A methionine on one of the target's helices offers a binder a flexible, greasy side chain, with more methionines beside it and charged residues around them. The target is a response regulator receiver domain protein from Nitrobacteraceae, and the binder is a nanobody. The structures and binding effects described here, however believable, are computed and not measured.

Target sequence: MTIDKPARTVFLVEDEAMIRMMVVDMLEELGFSVAAETGEINEAVKLAGTTDFDVAILDVNVNGKVISPVADVLKARNRPFIFATGYGTQGVPEDYRDRPALQKPFQIESLKQALDTTLRGTA

Starting nanobody: EVQLVESGGGLVQPGGSLRLSCAASGYTWSISLIGWYRQAPGKGREFVAAINRYGGIHYADSVKGRFTISRDNSKNTVYLQMNSLRAEDTAVYYCAAFKRGRYGPLYWGQGTQVTVSS

Here is the predicted structure of the unmutated complex.
């Protein structure tokens, strides 16, 4: 990290509104900015293709729909991402099972560690 | 622990107003986010509105422009002002809260009934 790098930014996809707000609060406490957030898969695909950010956090299931369309866009843009899941690797799309995942529920310390590891690995 | 108590529900005609209160007690200094969900008969629980400790607010699209969430930090109380009520707003309204710095268990109130009927 250099002095000329701005605060790192996050794209967040989570359909449960209070959970989404809580994750935003945790991210801001960790010194991240949230570039975009959404709870809907179609909006998430649009934002994934058009928003500038350093890392994404993706719930594996958004209103009963799988997250694959969003992950595909992020892969094509070479943007790092972390899944949030309630069932270990179940629900993580098969093509992305080697990507980092946060087990829900998680604490701010686990979120920090996942983000630090993910961003360190993308240089 | 944190305890949440809702009040202010009742029977109201379409177009009417109600004000719900959620009083928090216990270890309230650690609450980072508090808000409202509702559950109509035979349906799943639906987000309504929430406010964080910095005053950031989010509303469900179905209630924007009609409902206003606010808080009184001196009373550890969050309010939901519900205007222009419709039959589809009929539900049990639950207060819910998260503690700062963790995706831990939600704290839930027991709920207060809102009935919008002619």
């Amino acid at each position: 990290m250099t002095i000329d790098k701005p605060a790192r930014t996050v794209f967040l996809v989570e359909d449960e509104a209070m959970i989404r707000m809580m994750v935003v609060d945790m991210l801001e406490e960790l010194g991240f900015s949230v570039a975009a957030e959404t709870g809907e898969i179609n909006e998430a695909v649009k934002l994934a293709g058009t928003t500038d950010f350093d890392v994404a956090i993706l719930d594996v299931n958004v209103n009963g729909k799988v997250i694959s369309p969003v992950a595909d866009v992020l892969k094509a843009r070479n943007r790092p991402f972390i899944f949030a899941t309630g069932y270990g690797t179940q629900g993580v799309p098969e093509d992305y099972r080697d990507r980092p995942a946060l087990q829900k529920p998680f604490q701010i310390e686990s979120l920090k560690q996942a983000l630090d590891t993910t961003l360190r690995g993308t240089a | 622990e944190v305890q949440l108590v809702e009040s202010g529900g009742g029977l109201v005609q379409p177009g009417g107003s109600l004000r719900l209160s959620c009083a928090a007690s216990g270890y309230t200094w650690s609450i980072s986010l508090i808000g409202w969900y509702r559950q109509a008969p035979g349906k799943g629980r639906e987000f309504v509105a929430a406010i964080n400790r910095y005053g950031g607010i989010h509303y469900a699209d179905s209630v924007k422009g009609r409902f206003t969430i606010s808080r009184d930090n001196s009373k550890n109380t969050v309010y939901l002002q519900m205007n222009s009520l419709r039959a589809e707003d009929t539900a049990v309204y639950y207060c819910a809260a998260f503690k700062r710095g963790r995706y831990g268990p939600l704290y839930w109130g027991q709920g207060t009934q809102v009935t919008v009927s002619s």

Numbering is sequential along each chain, not by an antibody scheme. That methionine is target Met18, initially surrounded by binder Leu33, Tyr37, Phe47, Ala50, Ala96, Phe98 and Leu106. Mutations are always in the binder, and each mutant is compared with the reference, the best design so far.

## Mutant 1

Gly56 in CDR2 only grazes target Met21. What does G56R do?

Predicted binding is stronger, and the mutant becomes the reference. Arg56 forms a salt bridge with target Glu37, probably helping by reaching an acidic surface that glycine cannot.

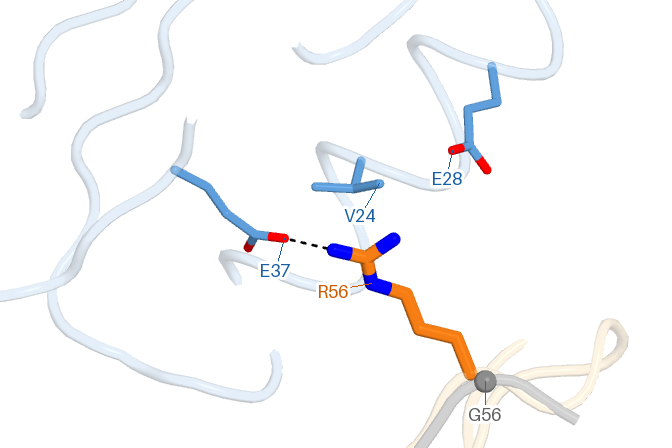
G56R near target Val24, Glu28 and Glu37, with the old side chain gray, the new one orange and target residues blue. Each close-up shows one of several predicted models, with close polar atoms joined by dashes; the text goes by what most predictions agree on, which may be fewer bonds.

## Mutant 2

Asn52 in CDR2 skims target Met21 and Asp25. Tyr103 in CDR3 lies against target Ile19, Val23, Lys104, Pro105 and Phe106, hydrogen-bonding to Lys104 and, backbone to backbone, to Phe106. How do N52T and Y103V fare?

Predicted affinity rises sharply, and both are kept. Val103 retains the backbone bond and nestles among target Ile19, Met22, Met26 and Phe106. Thr52 meets target Asp25, which also replaces Glu37 as binder Arg56's partner. A compact side chain may suit the hydrophobic pocket better, though either mutation could be responsible.

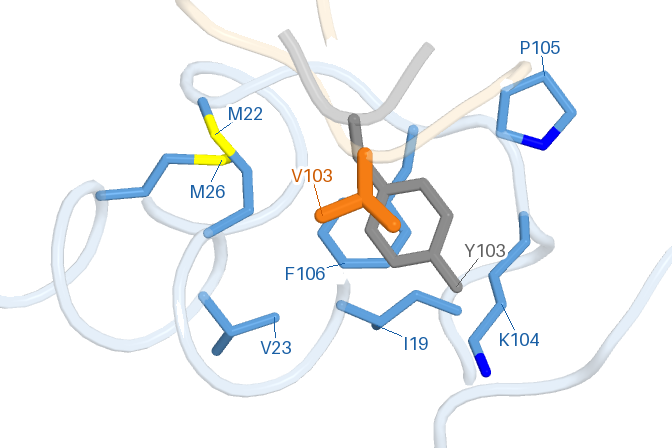
Y103V among target Ile19, Met22, Met26, Lys104 and Phe106.

## Mutant 3

Ile57 in CDR2 brushes target Met21, and the binder's Pro105 in CDR3 brushes the target's Pro105. What follows from I57T with P105Y?

The mutant ranks far lower. Tyr105 rests on target Pro105, Thr57 has no lasting partner, and binder Val103 trades target Met22 for Val23. These contacts hardly explain the drop, but the proline may have helped shape CDR3.

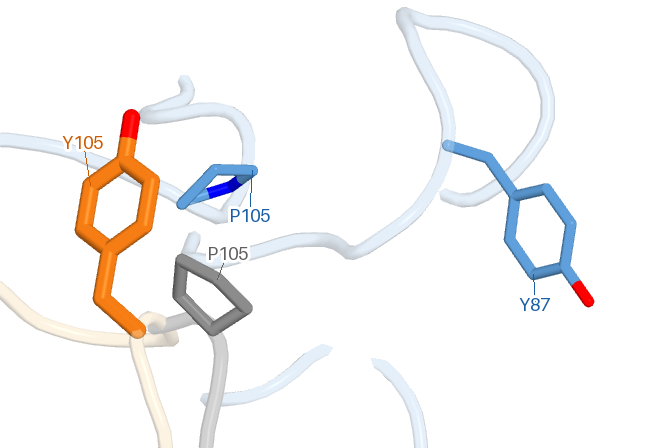
P105Y beside target Tyr87 and Pro105.

## Mutant 4

Leu33 in CDR1 touches target Met18, Met21 and Met22, while Phe98 in CDR3 covers Met18, Ile19 and Met22. Binder Ile34 and Lys99 are marginal. What about L33V, I34L, F98D and K99R together?

Predicted binding is much weaker. Val33 keeps leucine's partners and Leu34 and Arg99 stay marginal, but Asp98 holds only target Met22. A charge on this greasy patch is the likeliest cause.

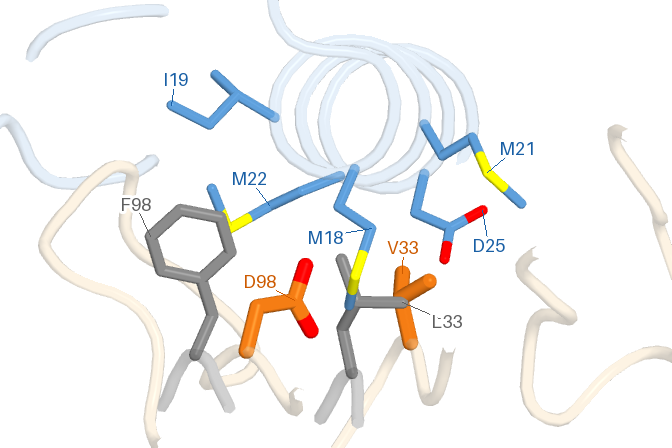
L33V and F98D facing target Met18, Ile19, Met21 and Met22.

## Mutant 5

What if F98L alone replaces that ring over target Met18, Ile19 and Met22?

Predicted affinity falls. Leu98 reaches the same residues, but binder Leu33 loses target Met22, and binder Gly101 loses its backbone hydrogen bond to target Ile108. The smaller side chain may let the neighboring loops settle differently.

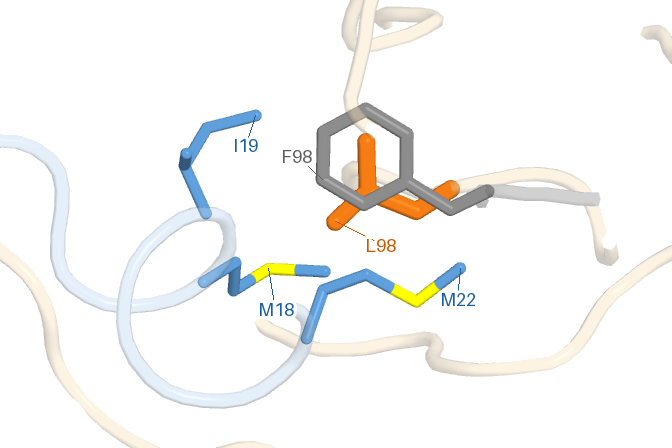
F98L against target Met18, Ile19 and Met22.

## Mutant 6

Gly35 at the end of CDR1 and Ala96 in CDR3 both lie just within reach of target Met18. How does G35Y with A96S compare?

This is expected to be a much weaker binder. Tyr35 presses on target Met18 and hydrogen-bonds to its backbone, while Ser96 makes no stable contact. Binder Leu33 and Phe47 both lose that methionine, suggesting that the ring crowds it out of its cradle.

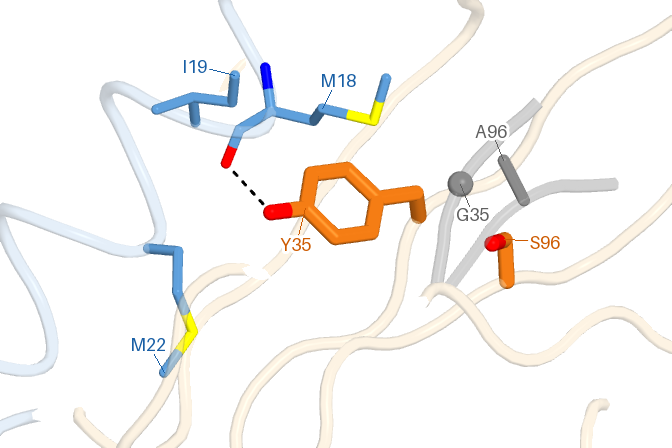
G35Y and A96S near target Met18, Ile19 and Met22.

## Mutant 7

Ser32 in CDR1 leans on target Met22. Does S32D matter?

The ranking is essentially unchanged, and the reference stays. Asp32 keeps that contact while approaching the like charge of target Asp25. Perhaps water softens the repulsion here.

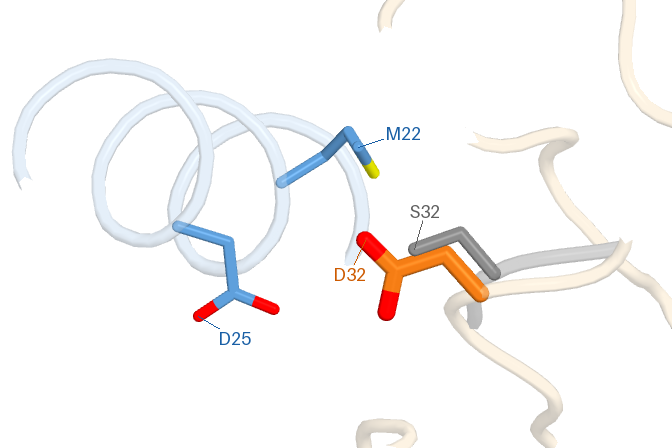
S32D beside target Met22 and Asp25.

## Mutant 8

Binder Gly35 scarcely meets target Met18. What does G35L do by itself?

It is predicted to diminish binding greatly. Leu35 touches the methionine, but binder Leu33 loses it, binder Phe98 loses target Ile19, and Arg56 swaps target Asp25 for Glu37. Even a hydrophobic side chain seems to take space that Met18 needs.

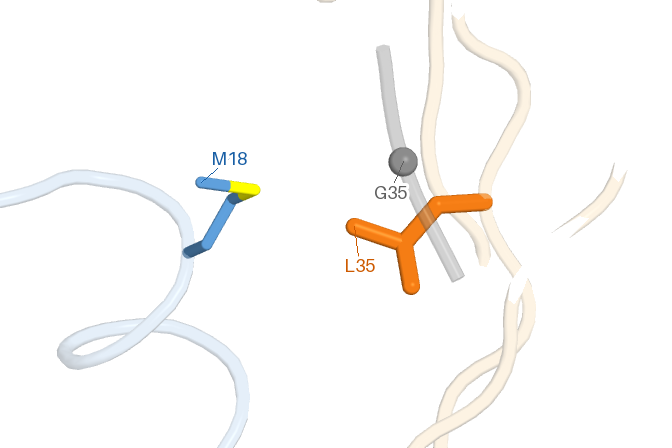
G35L next to target Met18.

## Mutant 9

Binder Val103 occupies the pocket of target Ile19, Met22, Met26 and Phe106, and Thr52 touches target Asp25. Binder Ile34 and Pro105 make only glancing contact. What results from I34V, T52N, V103F and P105F?

Predicted affinity drops steeply. Phe103 adds target Val23 and Lys104, while the other new residues hardly engage. The Arg56 bridge to target Asp25 and the Gly101 bond to target Ile108 disappear. The ring may wedge CDR3 outward, though the mutations cannot be separated.

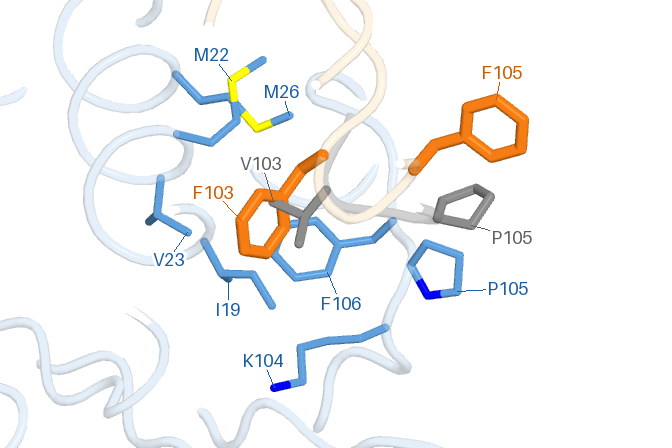
V103F and P105F near target Ile19, Met22, Met26, Pro105 and Phe106.

## Mutant 10

Binder Ser32 touches target Met22, Leu33 spans the methionine cluster, His58 in CDR2 sits on target Met21, and Leu106 in CDR3 meets target Met18. How do S32D, L33V, H58D and L106F fare?

The mutant ranks higher and becomes the reference. Asp58 forms a salt bridge with target Arg20, and binder Phe106 covers target Glu16 as well as Met18. Val33 keeps the methionines, while Asp32 lies near the like charges of target Asp25 and Glu29. The new charge pair and broader ring are plausible contributors, neither tested alone.

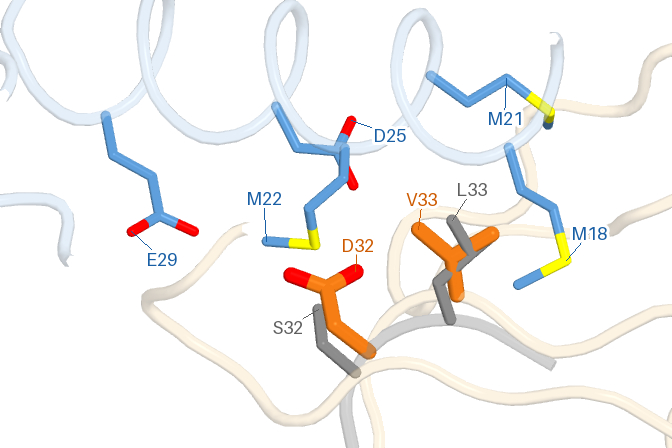
L33V and S32D facing target Met18, Met21, Met22, Asp25 and Glu29.

## Mutant 11

Binder Arg56 now bonds to target Met21's backbone, touches Val24 and pairs with Asp25. Binder Phe106 covers target Glu16 and Met18, while Gly35 and Lys99 are marginal. What comes of G35L, R56W, K99Y and F106Y?

Predicted binding is far weaker, and the nanobody shifts position. Trp56 lands on target Met18 and Met21, Tyr106 moves to target Pro105, Leu35 skims target Glu16, and Tyr99 finds no regular partner. G35L was already costly alone, and losing arginine's polar contacts probably adds to it.

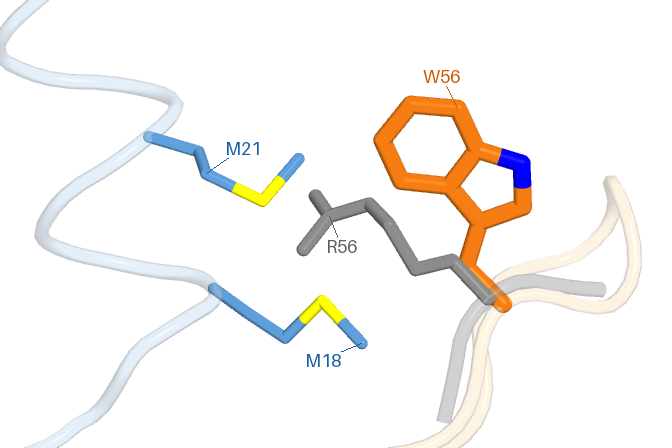
R56W with target Met18 and Met21, the old binder overlaid on the new pose.

## Mutant 12

Binder Tyr54 in CDR2 touches target Asp25 and hydrogen-bonds to Glu29, and Asp58 pairs with target Arg20. Binder Arg102 lies along target Gln107, next to Val103 in its pocket. What do Y54P, D58E, R102S and V103S do?

They are predicted to diminish binding severely. Ser103 stays bonded to target Phe106 but abandons Ile19, Met22 and Met26. Ser102 hydrogen-bonds to target Gln107, Pro54 loses target Glu29, and Glu58 keeps its bridge but nears target Glu37. The vacated hydrophobic pocket is a likely cost.

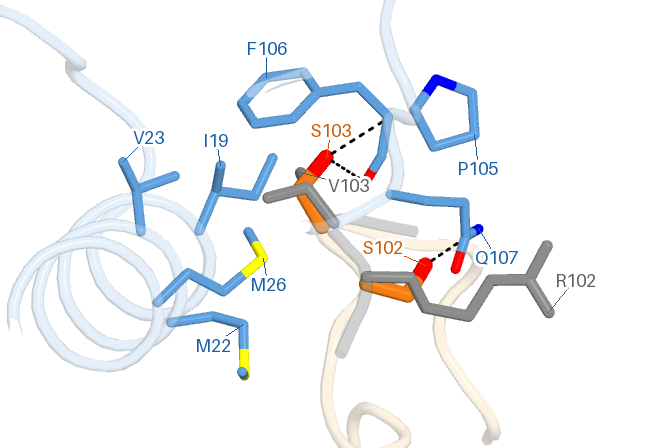
V103S and R102S near target Ile19, Met22, Met26, Phe106 and Gln107.

## Mutant 13

Binder Arg56 holds target Met21, Val24 and Asp25, and binder Phe106 shields target Glu16 and Met18. What happens with R56H and F106D?

The mutant ranks much lower, and its placement is too uncertain for contacts to be read. Histidine is shorter and mostly uncharged, and aspartate would face acidic target Glu16, so either could hurt.

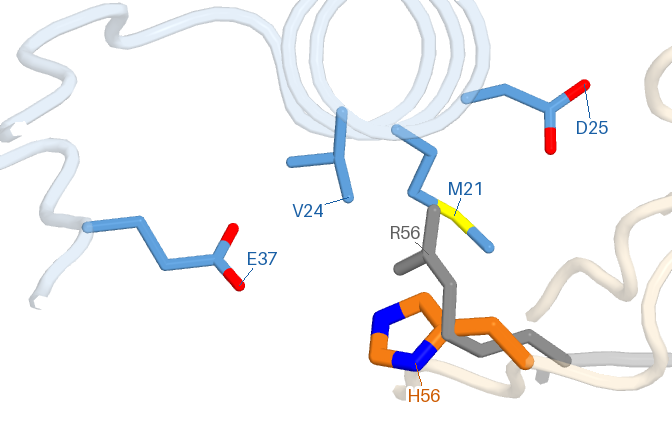
R56H with target Met21, Val24, Asp25 and Glu37.

## Mutant 14

Binder Ile51 in CDR2 and Pro105 are peripheral, Val103 fills the pocket by target Met26, and the binder's Phe106 caps target Glu16 and Met18. How do I51Y, V103Y, P105F and F106I compare?

A much weaker binder is expected. Tyr103 merely grazes target Lys104 and Pro105, without the backbone bond, and Ile106 keeps only target Glu16. Tyr51 and Phe105 add nothing firm, and binder Asp58 loses target Arg20. The combined changes probably unseat CDR3.

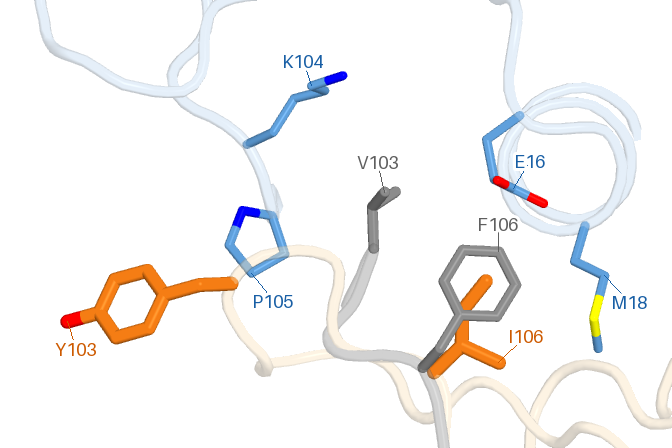
V103Y and F106I near target Glu16, Met18, Lys104 and Pro105, the old binder overlaid on the new pose.

## Mutant 15

Binder Phe98 and Phe106 flank target Met18, Gly35 lies just clear of it, and Arg100 in CDR3 brushes target Met22. What is the effect of G35N, F98V, R100Y and F106I?

Predicted affinity falls a long way. Tyr100 hydrogen-bonds to target Glu29, and target Ile19 passes from position 98 to Ile106. Asn35 contacts target Met18, which parts from binder Phe47 and Ala50. Crowding is again plausible, possibly compounded by losing both rings.

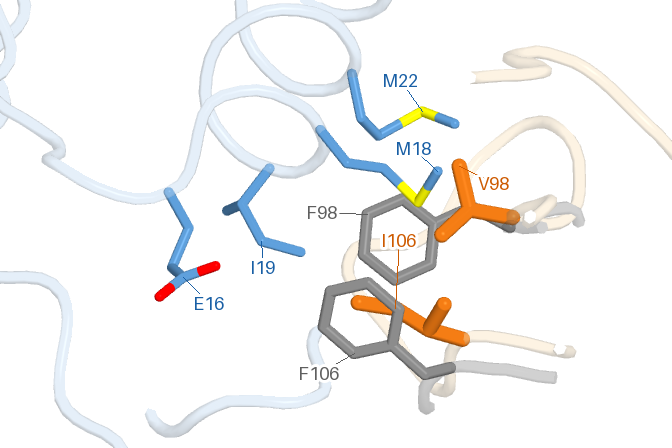
F98V and F106I around target Glu16, Met18, Ile19 and Met22.

## Mutant 16

Binder Tyr54 touches target Asp25 and Glu29, Ile57 skims target Met21, and Phe98 covers target Met18, Ile19 and Met22. Gly101 in CDR3 offers only its backbone bond to target Ile108. What about Y54H, I57L, F98L and G101L?

The set is predicted to boost binding and is carried forward. Leu101 keeps the bond and adds side-chain contact with target Glu29 and Ile108. His54 loses Glu29, Leu57 remains peripheral, and Leu98 keeps the ring's partners. F98L alone ranked lower earlier, so Leu101's added surface may be compensating, although no mutant isolates it.

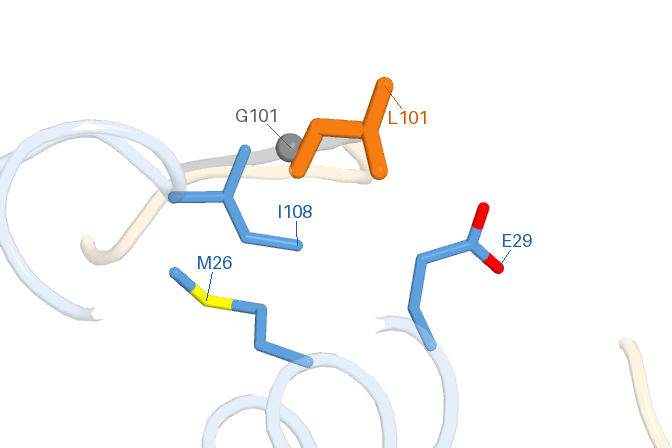
G101L beside target Met26, Glu29 and Ile108.

## Mutant 17

Binder Val33, Ala96 and Leu98 all contact target Met18, with Gly35 close by. How do V33M, G35H, A96F and L98N fare?

Predicted binding is much weaker, and no reliable arrangement of the complex emerges. Added bulk could overfill the methionine's cradle, and asparagine would make its lining polar.

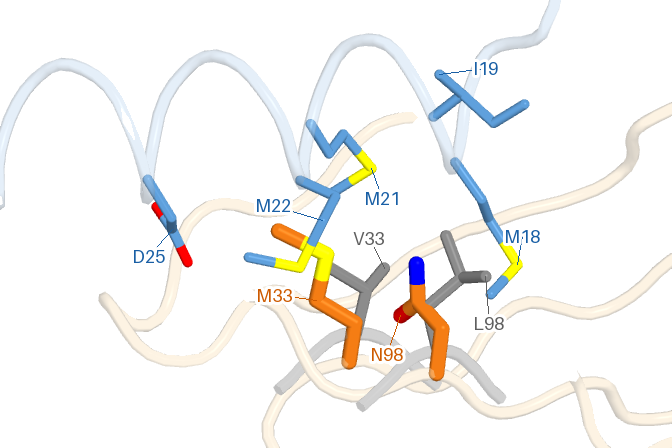
V33M and L98N near target Met18, Ile19, Met21 and Met22, the mutant overlaid on the reference pose.

## What the predictions favor

Mutant 16 is the overall best, ranking far above the start with a confidently modelled interface. It carries S32D, L33V, N52T, Y54H, G56R, I57L, H58D, F98L, G101L, Y103V and L106F.

Its sequence: EVQLVESGGGLVQPGGSLRLSCAASGYTWSIDVIGWYRQAPGKGREFVAAITRHGRLDYADSVKGRFTISRDNSKNTVYLQMNSLRAEDTAVYYCAALKRLRVGPFYWGQGTQVTVSS

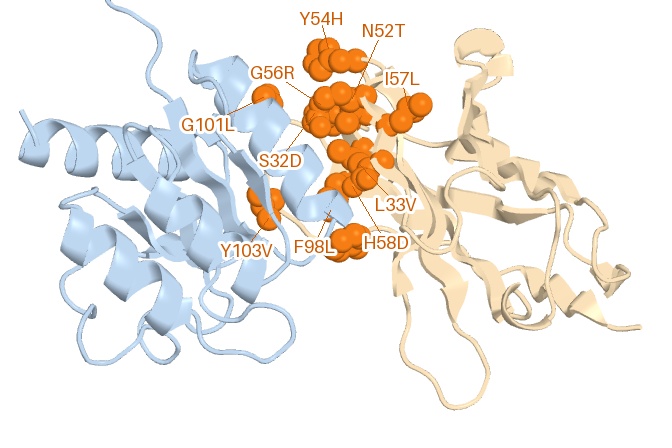
The final complex, with the target pale blue, the binder pale orange and side chains changed from the start as orange spheres.

The predictions favor a roomy, hydrophobic cradle for target Met18 and its neighbors, built from binder Val33, Tyr37, Phe47, Ala50, Ala96, Phe106 and a large nonpolar residue at 98. Binder position 35 is best left as glycine, since every mutant with a side chain there ranks far lower.

Along CDR3, they favor compact, nonpolar Val103 against target Ile19 and Met26, leucine at 101 against target Ile108, and backbone hydrogen bonds from these positions to target Phe106 and Ile108. At the rim they favor complementary charges, with binder Arg56 facing target Asp25 and binder Asp58 facing target Arg20.

They argue against polar or charged residues at binder positions 98, 103 and 106, a ring at 103, and replacing the binder's Pro105, although that evidence comes from combined mutations. A new contact appears to be of little use if it displaces those already holding target Met18.